Interviewer: One arginine stands out on this target, a positive charge sitting close to a tryptophan and small greasy side chains. Here are the sequences, numbered straight along each chain.

The target, a thioesterase family protein: MTPLNLGKLLGLTAVIDTRVSEDLVDANGHMSLPHYLTAGVRALWARANPLGLSDARQQDMSLFVSEQHGRYLSEMLLDDRYTAHPAFLNRSRRALHAATYIVDRTHERLACRIESVSIFVSTQTRRSIDFPPALARELDAVIREDRGLIDDPTLCEGLWRAAPA

The starting nanobody: QVQLVESGGGLVQAGGSLRLSCAASGITSSIDEMGWYRQAPGKERELVAGIILFIDRTYYADSVKGRFTISRDNAKNTVYLQMNSLKPEDTAVYYCAAINYISIAEAYWGQGTQVTVSS

Modelled complex:
Amino acid sequence: MTPLNLGKLLGLTAVIDTRVSEDLVDANGHMSLPHYLTAGVRALWARANPLGLSDARQQDMSLFVSEQHGRYLSEMLLDDRYTAHPAFLNRSRRALHAATYIVDRTHERLACRIESVSIFVSTQTRRSIDFPPALARELDAVIREDRGLIDDPTLCEGLWRAAPA
Amino acid sequence: QVQLVESGGGLVQAGGSLRLSCAASGITSSIDEMGWYRQAPGKERELVAGIILFIDRTYYADSVKGRFTISRDNAKNTVYLQMNSLKPEDTAVYYCAAINYISIAEAYWGQGTQVTVSS
């Protein structure tokens, strides 16, 4: 089994590069769990919107996160620098598998991974729908690029296997 | 409640320039992205340009790349759309939007500003 390589992971574009501010820490002085999830959602949308999700939203279509799996590997403290690196891993006709890697740059270690499955839906009907062909092509290109930069054996296989076709 | 006020629209001859402004006020939750959209008569509203505020990254519709530039003033919660080399096809009502990624239902829209490009 090949372990996750931090150097290769850092080849993924960082869509967040900031420091842990006072409003992100809990009573224990650590970045609290909801803020890791927020970073994951922000990273997903920052990657997705330029690919065509902004136009899809105008046509009442969007991605809804249906499942998430968080792996919390190390704490981050006030004023630690961190980066968030989204990777698009797979898609079906209606679903997207993604992971966001949150890296503690102060200590040069992976702090958290937020793995998700998102479903493409009509926001009018709230039912799942197929990705439009142009968006599907953009997603496939990004998936090929991102999977060339990472090979993560710790991904939850059951998360994606349970996703709708 | 977030309010968006567009300004800078008007009548201009083809080849001319306009600069649109969008000032945001009443911000009570994070705004993750701001963007410009347009709607021509008889057409659906379409993306023109977006800016992802927390990483200062811009993106554009293919039809405006190289001609339009979105930018922002961090101190004023204001985004701008510099429109150069305008064409009659750019004639539309231009809308500013503000988006909160955490609450997908929280997209805020301005009332729009008319841009008319004459030949």

How does the starting design treat that arginine?

Designer: It surrounds target Arg42. In the modelled complex, binder Asp32 forms a salt bridge with it, binder Ser30 a hydrogen bond, and binder Phe54 and Tyr101 pack on it. Around that centre, binder Ile52 packs on target Ala46 and Pro50, Ile55 on Val15, and Ile104 on Phe64, while binder Glu33 hydrogen-bonds to Asn49. Structures and outcomes here are all computed; no assay has tested any of them. Each mutant is compared with the running best and replaces it only if it ranks higher.

Interviewer: The first mutant makes three swaps: threonine in place of Asp32 in CDR1, and leucine in place of Ile102 and valine in place of Ile104, both in CDR3. What happens?

Designer: It is predicted to bind far more weakly, so the start remains the running best. The model no longer places the binder confidently, so no new contacts can be read. Before, Asp32 bridged target Arg42, Ile102 packed on Thr38 and Val41, and Ile104 on Phe64. Threonine has no charge to offer the arginine, which may matter, but the three swaps can't be separated.

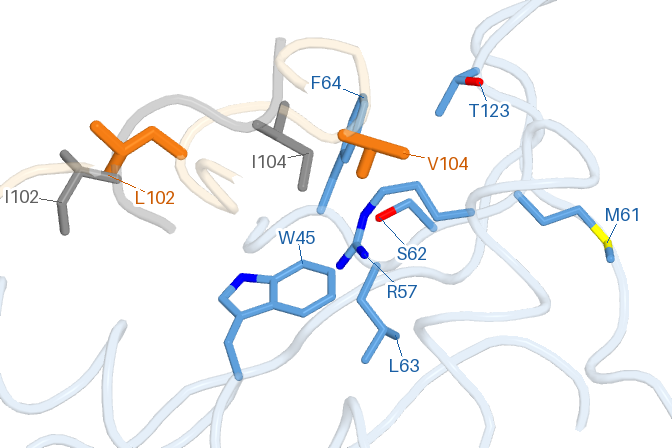
Leucine in place of Ile102 and valine in place of Ile104, laid onto the earlier design's pose, with old side chains gray, new ones orange and target residues, including Trp45 and Phe64, blue. Throughout, dashed lines are the polar contacts of just the one model drawn; the description keeps to bonds found in a majority of the models.

Interviewer: Now a single swap, asparagine in place of Asp32.

Designer: This mutant far underperforms the running best in silico, and is dropped. Asparagine is close to aspartate in size but neutral, so it cannot keep the salt bridge with target Arg42. As the only swap, it points to the negative charge itself as the likely need. The predicted pose is lost here too.

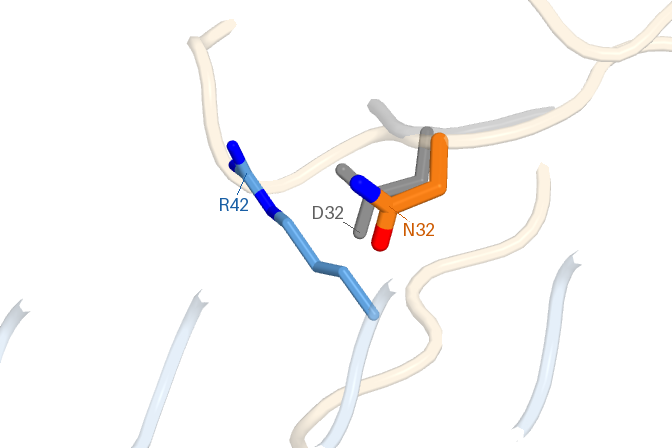
Asparagine in place of Asp32, near target Arg42.

Interviewer: Next, threonine in place of Glu33 in CDR1, valine in place of Ile55 in CDR2, and phenylalanine in place of Ile102 in CDR3.

Designer: By the model, it is much less likely to bind, and the running best stands. Glu33 had hydrogen-bonded to target Asn49, Ile55 had packed on Val15, and Ile102 on Thr38 and Val41. With no dependable pose for the mutant, the contacts can't say which swap hurts; the larger phenylalanine may simply fit poorly.

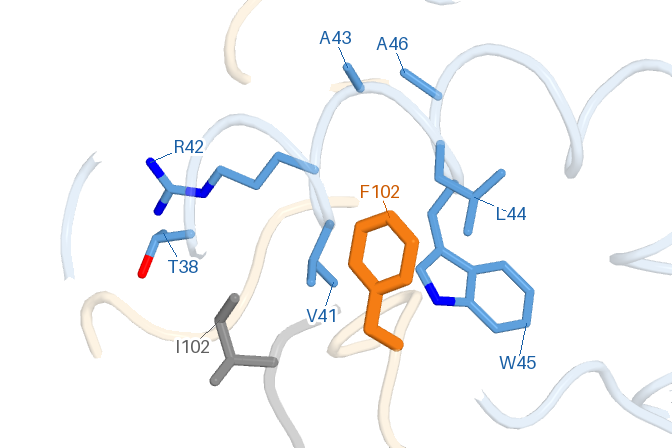
Phenylalanine in place of Ile102, laid onto the earlier design's pose, near target Thr38, Val41 and Trp45.

Interviewer: Then alanine in place of Ile52 and glutamine in place of Tyr59, both in CDR2, with phenylalanine in place of Tyr101 in CDR3.

Designer: Binding is predicted to be far weaker, and the mutant is set aside. Ile52 had packed on target Ala46 and Pro50. Tyr59 had packed on Asn49 and Pro50 and hydrogen-bonded to Ser54, while Tyr101 had packed on Arg42, Trp45 and Ala46 and hydrogen-bonded to Asn49. The swaps remove greasy bulk, an aromatic ring and a hydroxyl, a plausible combined loss, though no confident pose shows how it is shared.

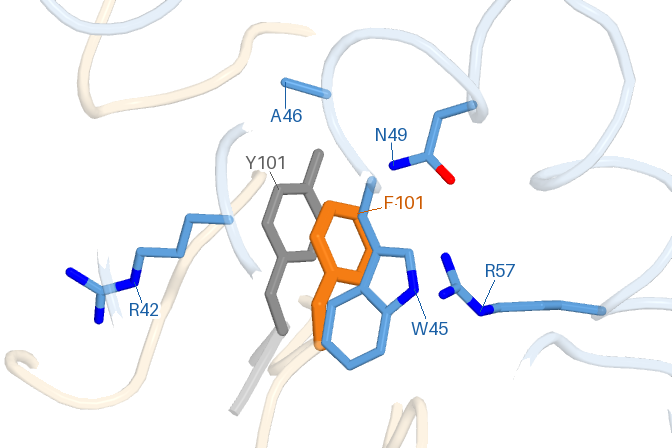
Phenylalanine in place of Tyr101, near target Arg42, Trp45 and Asn49.

Interviewer: Phenylalanine in place of Ile31 in CDR1, valine in place of Ile52, and phenylalanine in place of Ile104?

Designer: In silico it underperforms by a wide margin, so nothing changes in the running best. Ile31 had no steady contact with the target, whereas Ile52 packed on target Ala46 and Pro50, and Ile104 on Phe64. Phenylalanine is bulkier than isoleucine and may crowd the site at 104, but the pose is unreliable and the blame stays shared.

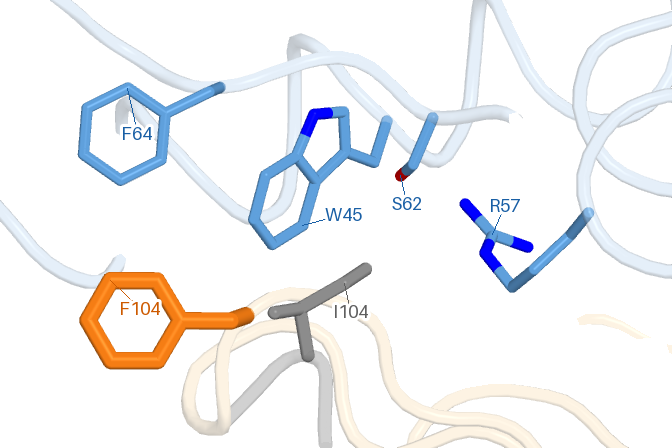
Phenylalanine in place of Ile104, near target Trp45, Ser62 and Phe64.

Interviewer: A single swap again: asparagine in place of the binder's own Arg57, in CDR2.

Designer: The mutant is predicted to bind more weakly, a plain loss rather than a collapse, and it is not kept. Binder Arg57 made only loose contact with target Thr13 and Val15. Asparagine is shorter and holds no steady contact, so the lost reach may explain the drop.

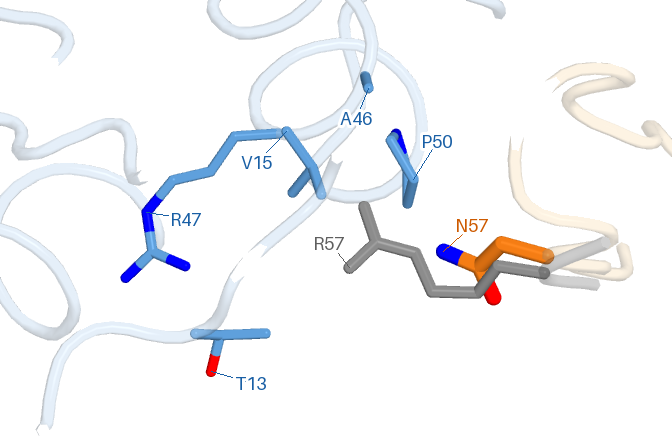
Asparagine in place of binder Arg57, near target Thr13 and Val15.

Interviewer: What about arginine in place of Ile52 with methionine in place of Tyr101?

Designer: The model rates it far less likely to bind, and the running best holds. Ile52 had sat against target Ala46 and Pro50, where a charged arginine would probably be a poor match. Methionine also lacks the ring and hydroxyl with which Tyr101 met Arg42, Trp45, Ala46 and Asn49. Neither swap is isolated, and the pose is not trustworthy.

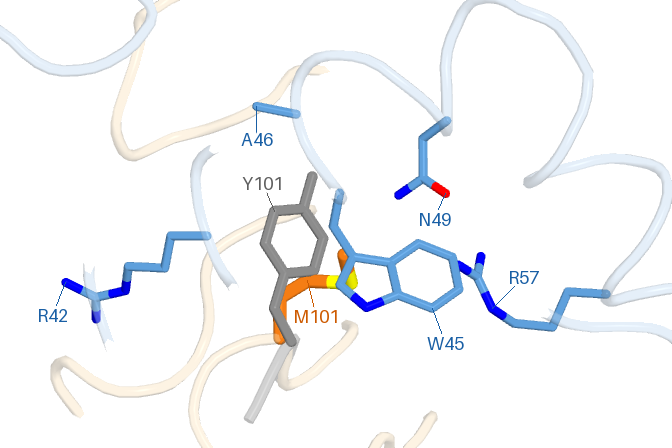
Methionine in place of Tyr101, laid onto the earlier design's pose, near target Arg42, Trp45 and Asn49.

Interviewer: Three CDR3 swaps come next: arginine in place of Asn100, leucine in place of Ser103, and aspartate in place of Ala107.

Designer: This one far outperforms the running best in silico and replaces it. None of the three original residues touched the target steadily. Now Leu103 packs on target Phe64 and Val65 and pairs backbone to backbone with Val65, and Asp107 forms a salt bridge with target Arg57. Arg100 still has no steady contact. Elsewhere, binder Arg45 gains a hydrogen bond to Gln58, while Ile102 gives up its packing on Thr38 and Val41 for a backbone hydrogen bond to Trp45. New greasy contact and a new charge pair probably both help, but their shares are unknown.

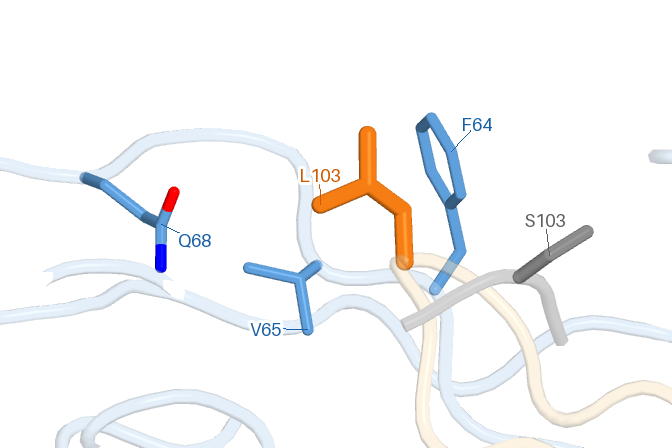
Leucine in place of Ser103, with the old binder laid onto the new pose, near target Phe64 and Val65.

Interviewer: Onto that design go valine in place of Ile99 and leucine in place of Ile104.

Designer: It is predicted to bind more tightly, a plain gain, and becomes the running best. Leu104 keeps its packing on target Phe64 and exchanges Ser62 for Thr123. Val99 stays only loosely in contact, near Asn49 and Arg57. Leucine's different shape may suit the greasy patch, but the contact changes are small and don't fully explain the gain.

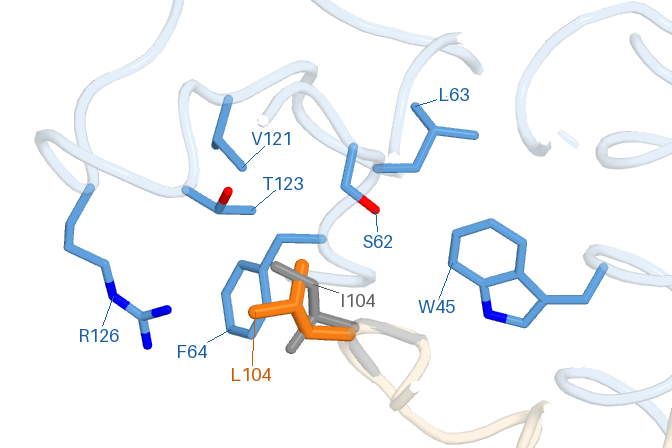
Leucine in place of Ile104, near target Ser62, Phe64 and Thr123.

Interviewer: Now valine in place of Ile52, serine in place of Leu103, and asparagine in place of Asp107.

Designer: By the model, binding becomes much less likely, and the mutant is discarded. Leu103 had packed on target Phe64 and Val65, Asp107 had bridged Arg57, and Ile52 had packed on Ala46. Serine is small and polar and asparagine is neutral, so both greasy contact and charge pairing are likely lost. The pose is too uncertain to apportion the damage.

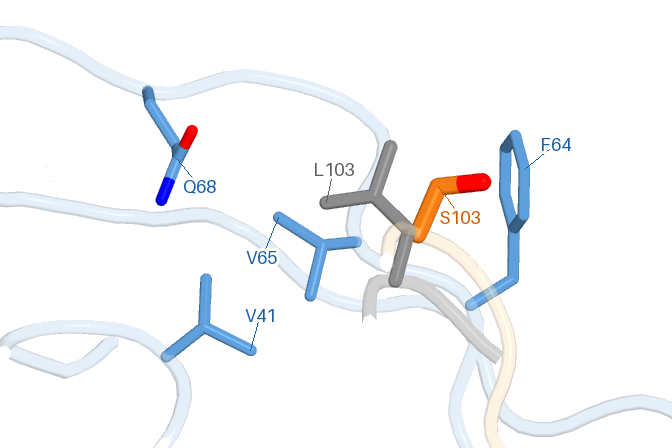
Serine in place of Leu103, near target Phe64 and Val65.

Interviewer: Tryptophan in place of Phe54 in CDR2, glutamine in place of Val99, and isoleucine in place of Tyr101?

Designer: Far weaker binding is predicted, so the running best is unchanged. Phe54 had packed on target Val15, Ile16, Arg42 and Ala46, and Tyr101 on Arg42, Trp45 and Ala46. Tryptophan may be too large for its spot, and isoleucine has no aromatic ring, but without a confident pose neither can be singled out.

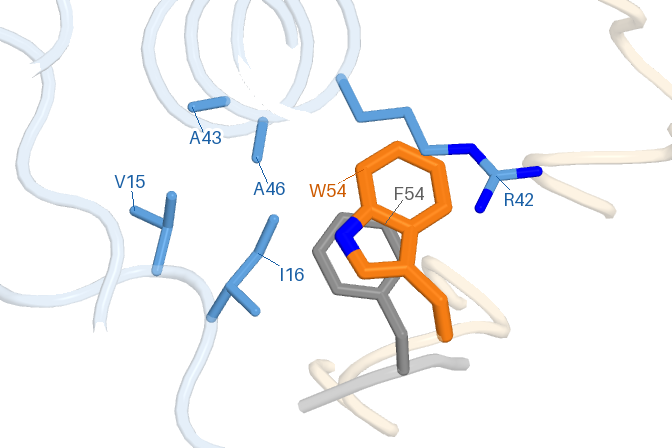
Tryptophan in place of Phe54, near target Val15, Ile16, Arg42 and Ala46.

Interviewer: Isoleucine in place of Leu104, together with tryptophan in place of Asp107.

Designer: The mutant underperforms heavily in silico and goes no further. Asp107 had held the salt bridge with target Arg57, which an uncharged tryptophan cannot make. Leu104 had packed on Phe64 and Thr123. The lost charge is a reasonable suspect, though the swaps came together and the pose is lost.

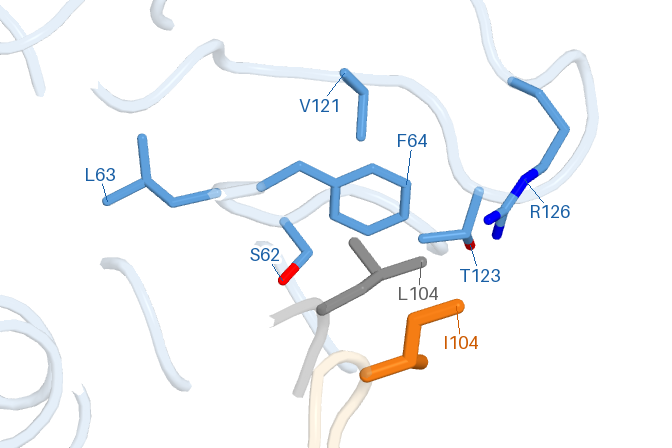
Isoleucine in place of Leu104, near target Phe64 and Thr123.

Interviewer: One swap alone: glycine in place of Ile102.

Designer: It is more likely to bind, by the model, a plain improvement that is carried forward. The hydrogen bond to target Trp45 comes from the binder's backbone, so it survives the loss of the side chain. Binder Glu44 also gains packing on Gln59. Ile102's side chain had no steady contact left to lose, but the contacts don't really show why glycine is better.

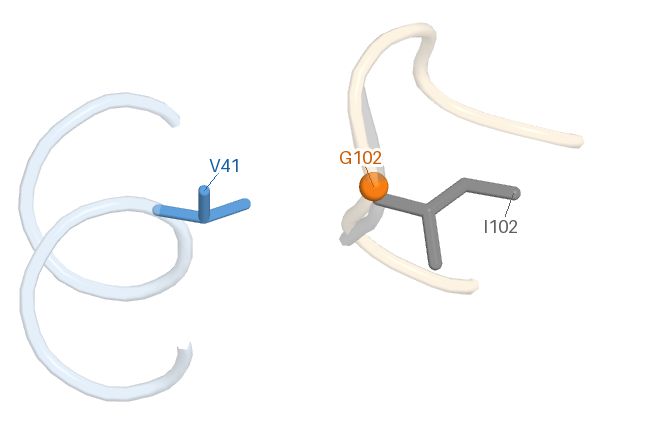
Glycine in place of Ile102, near target Val41.

Interviewer: Glycine in place of Asp32, glutamate in place of Ile55, and alanine in place of Gly102?

Designer: This mutant is predicted to bind far more weakly and is rejected. Glycine cannot bridge target Arg42, and glutamate puts a charge where Ile55 had packed on Val15. Either could plausibly hurt. Alanine's part is unclear, since no reliable pose remains.

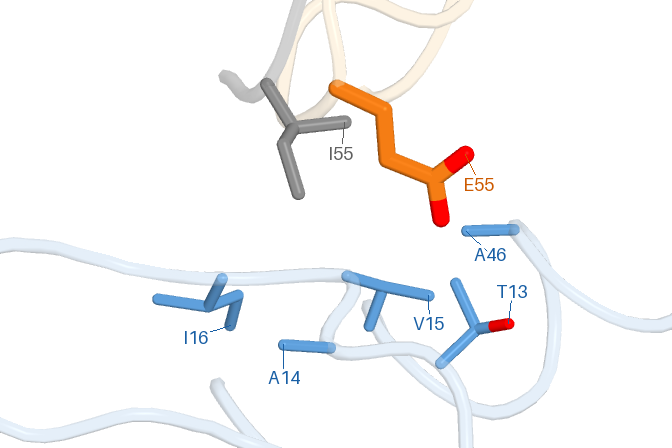
Glutamate in place of Ile55, near target Val15 and Ile16.

Interviewer: And three CDR2 aromatics: phenylalanine in place of Ile52, tyrosine in place of Phe54, and tryptophan in place of Tyr59.

Designer: In silico it falls far below the running best, which stays. This time the contacts can be read. Phe52 still packs on target Ala46. Tyr54 gains a hydrogen bond to Arg42 but loses its packing on Ile16 and Ala46, and Trp59 keeps Pro50 but loses Asn49 and the hydrogen bond to Ser54. Binder Arg45 also loses its bond to Gln58. Extra ring bulk and polarity may disturb the fit, and the few new contacts don't make up for it.

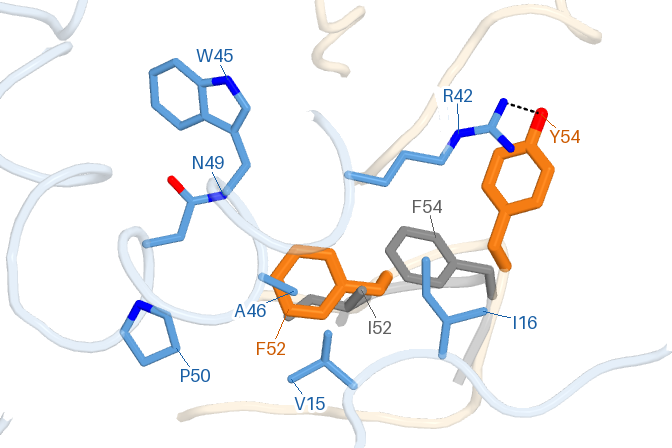
Phenylalanine in place of Ile52 and tyrosine in place of Phe54, near target Ile16, Arg42 and Ala46.

Interviewer: Which design stands at the end?

Designer: The one with glycine in place of Ile102. It also carries Val99, Arg100, Leu103, Leu104 and Asp107, and is predicted to bind far more tightly than the start.

The final nanobody: QVQLVESGGGLVQAGGSLRLSCAASGITSSIDEMGWYRQAPGKERELVAGIILFIDRTYYADSVKGRFTISRDNAKNTVYLQMNSLKPEDTAVYYCAAVRYGLLAEDYWGQGTQVTVSS

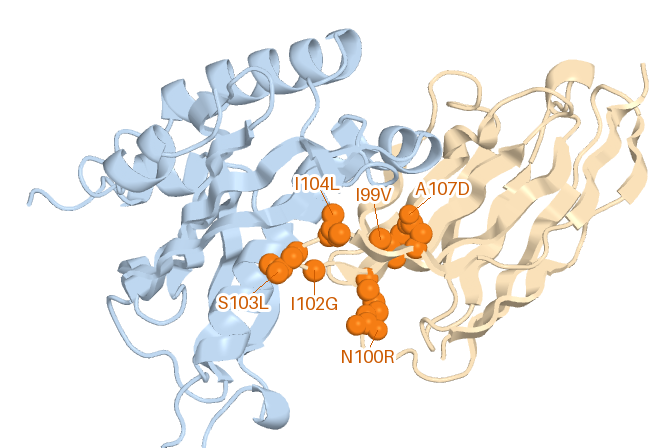
The whole final complex, target pale blue and binder pale orange, with the side chains that differ from the start as orange spheres.

Interviewer: So what does this target want from a binder?

Designer: The predictions favor a negative charge at binder 32 for target Arg42; that is the clearest lesson, because asparagine alone fails there. They also favor keeping binder Arg57, whose swap to asparagine costs something by itself, and glycine at 102, where only the backbone makes a steady contact.

The rest is less certain, because the swaps came in groups. Aspartate at 107 suits target Arg57, and leucine at 103 suits Phe64 and Val65; mutants lacking either do badly. At 104, leucine appears in the better designs, while valine, phenylalanine and a return to isoleucine appear only in losing combinations. Isoleucine at 52 and 55, phenylalanine at 54, and tyrosine at 59 and 101 carry much of the remaining interface, and every mutant that changes them ranks far lower. There, the predictions favor avoiding charge at 52 and 55, extra bulk at 54, and loss of the tyrosines' ring or hydroxyl.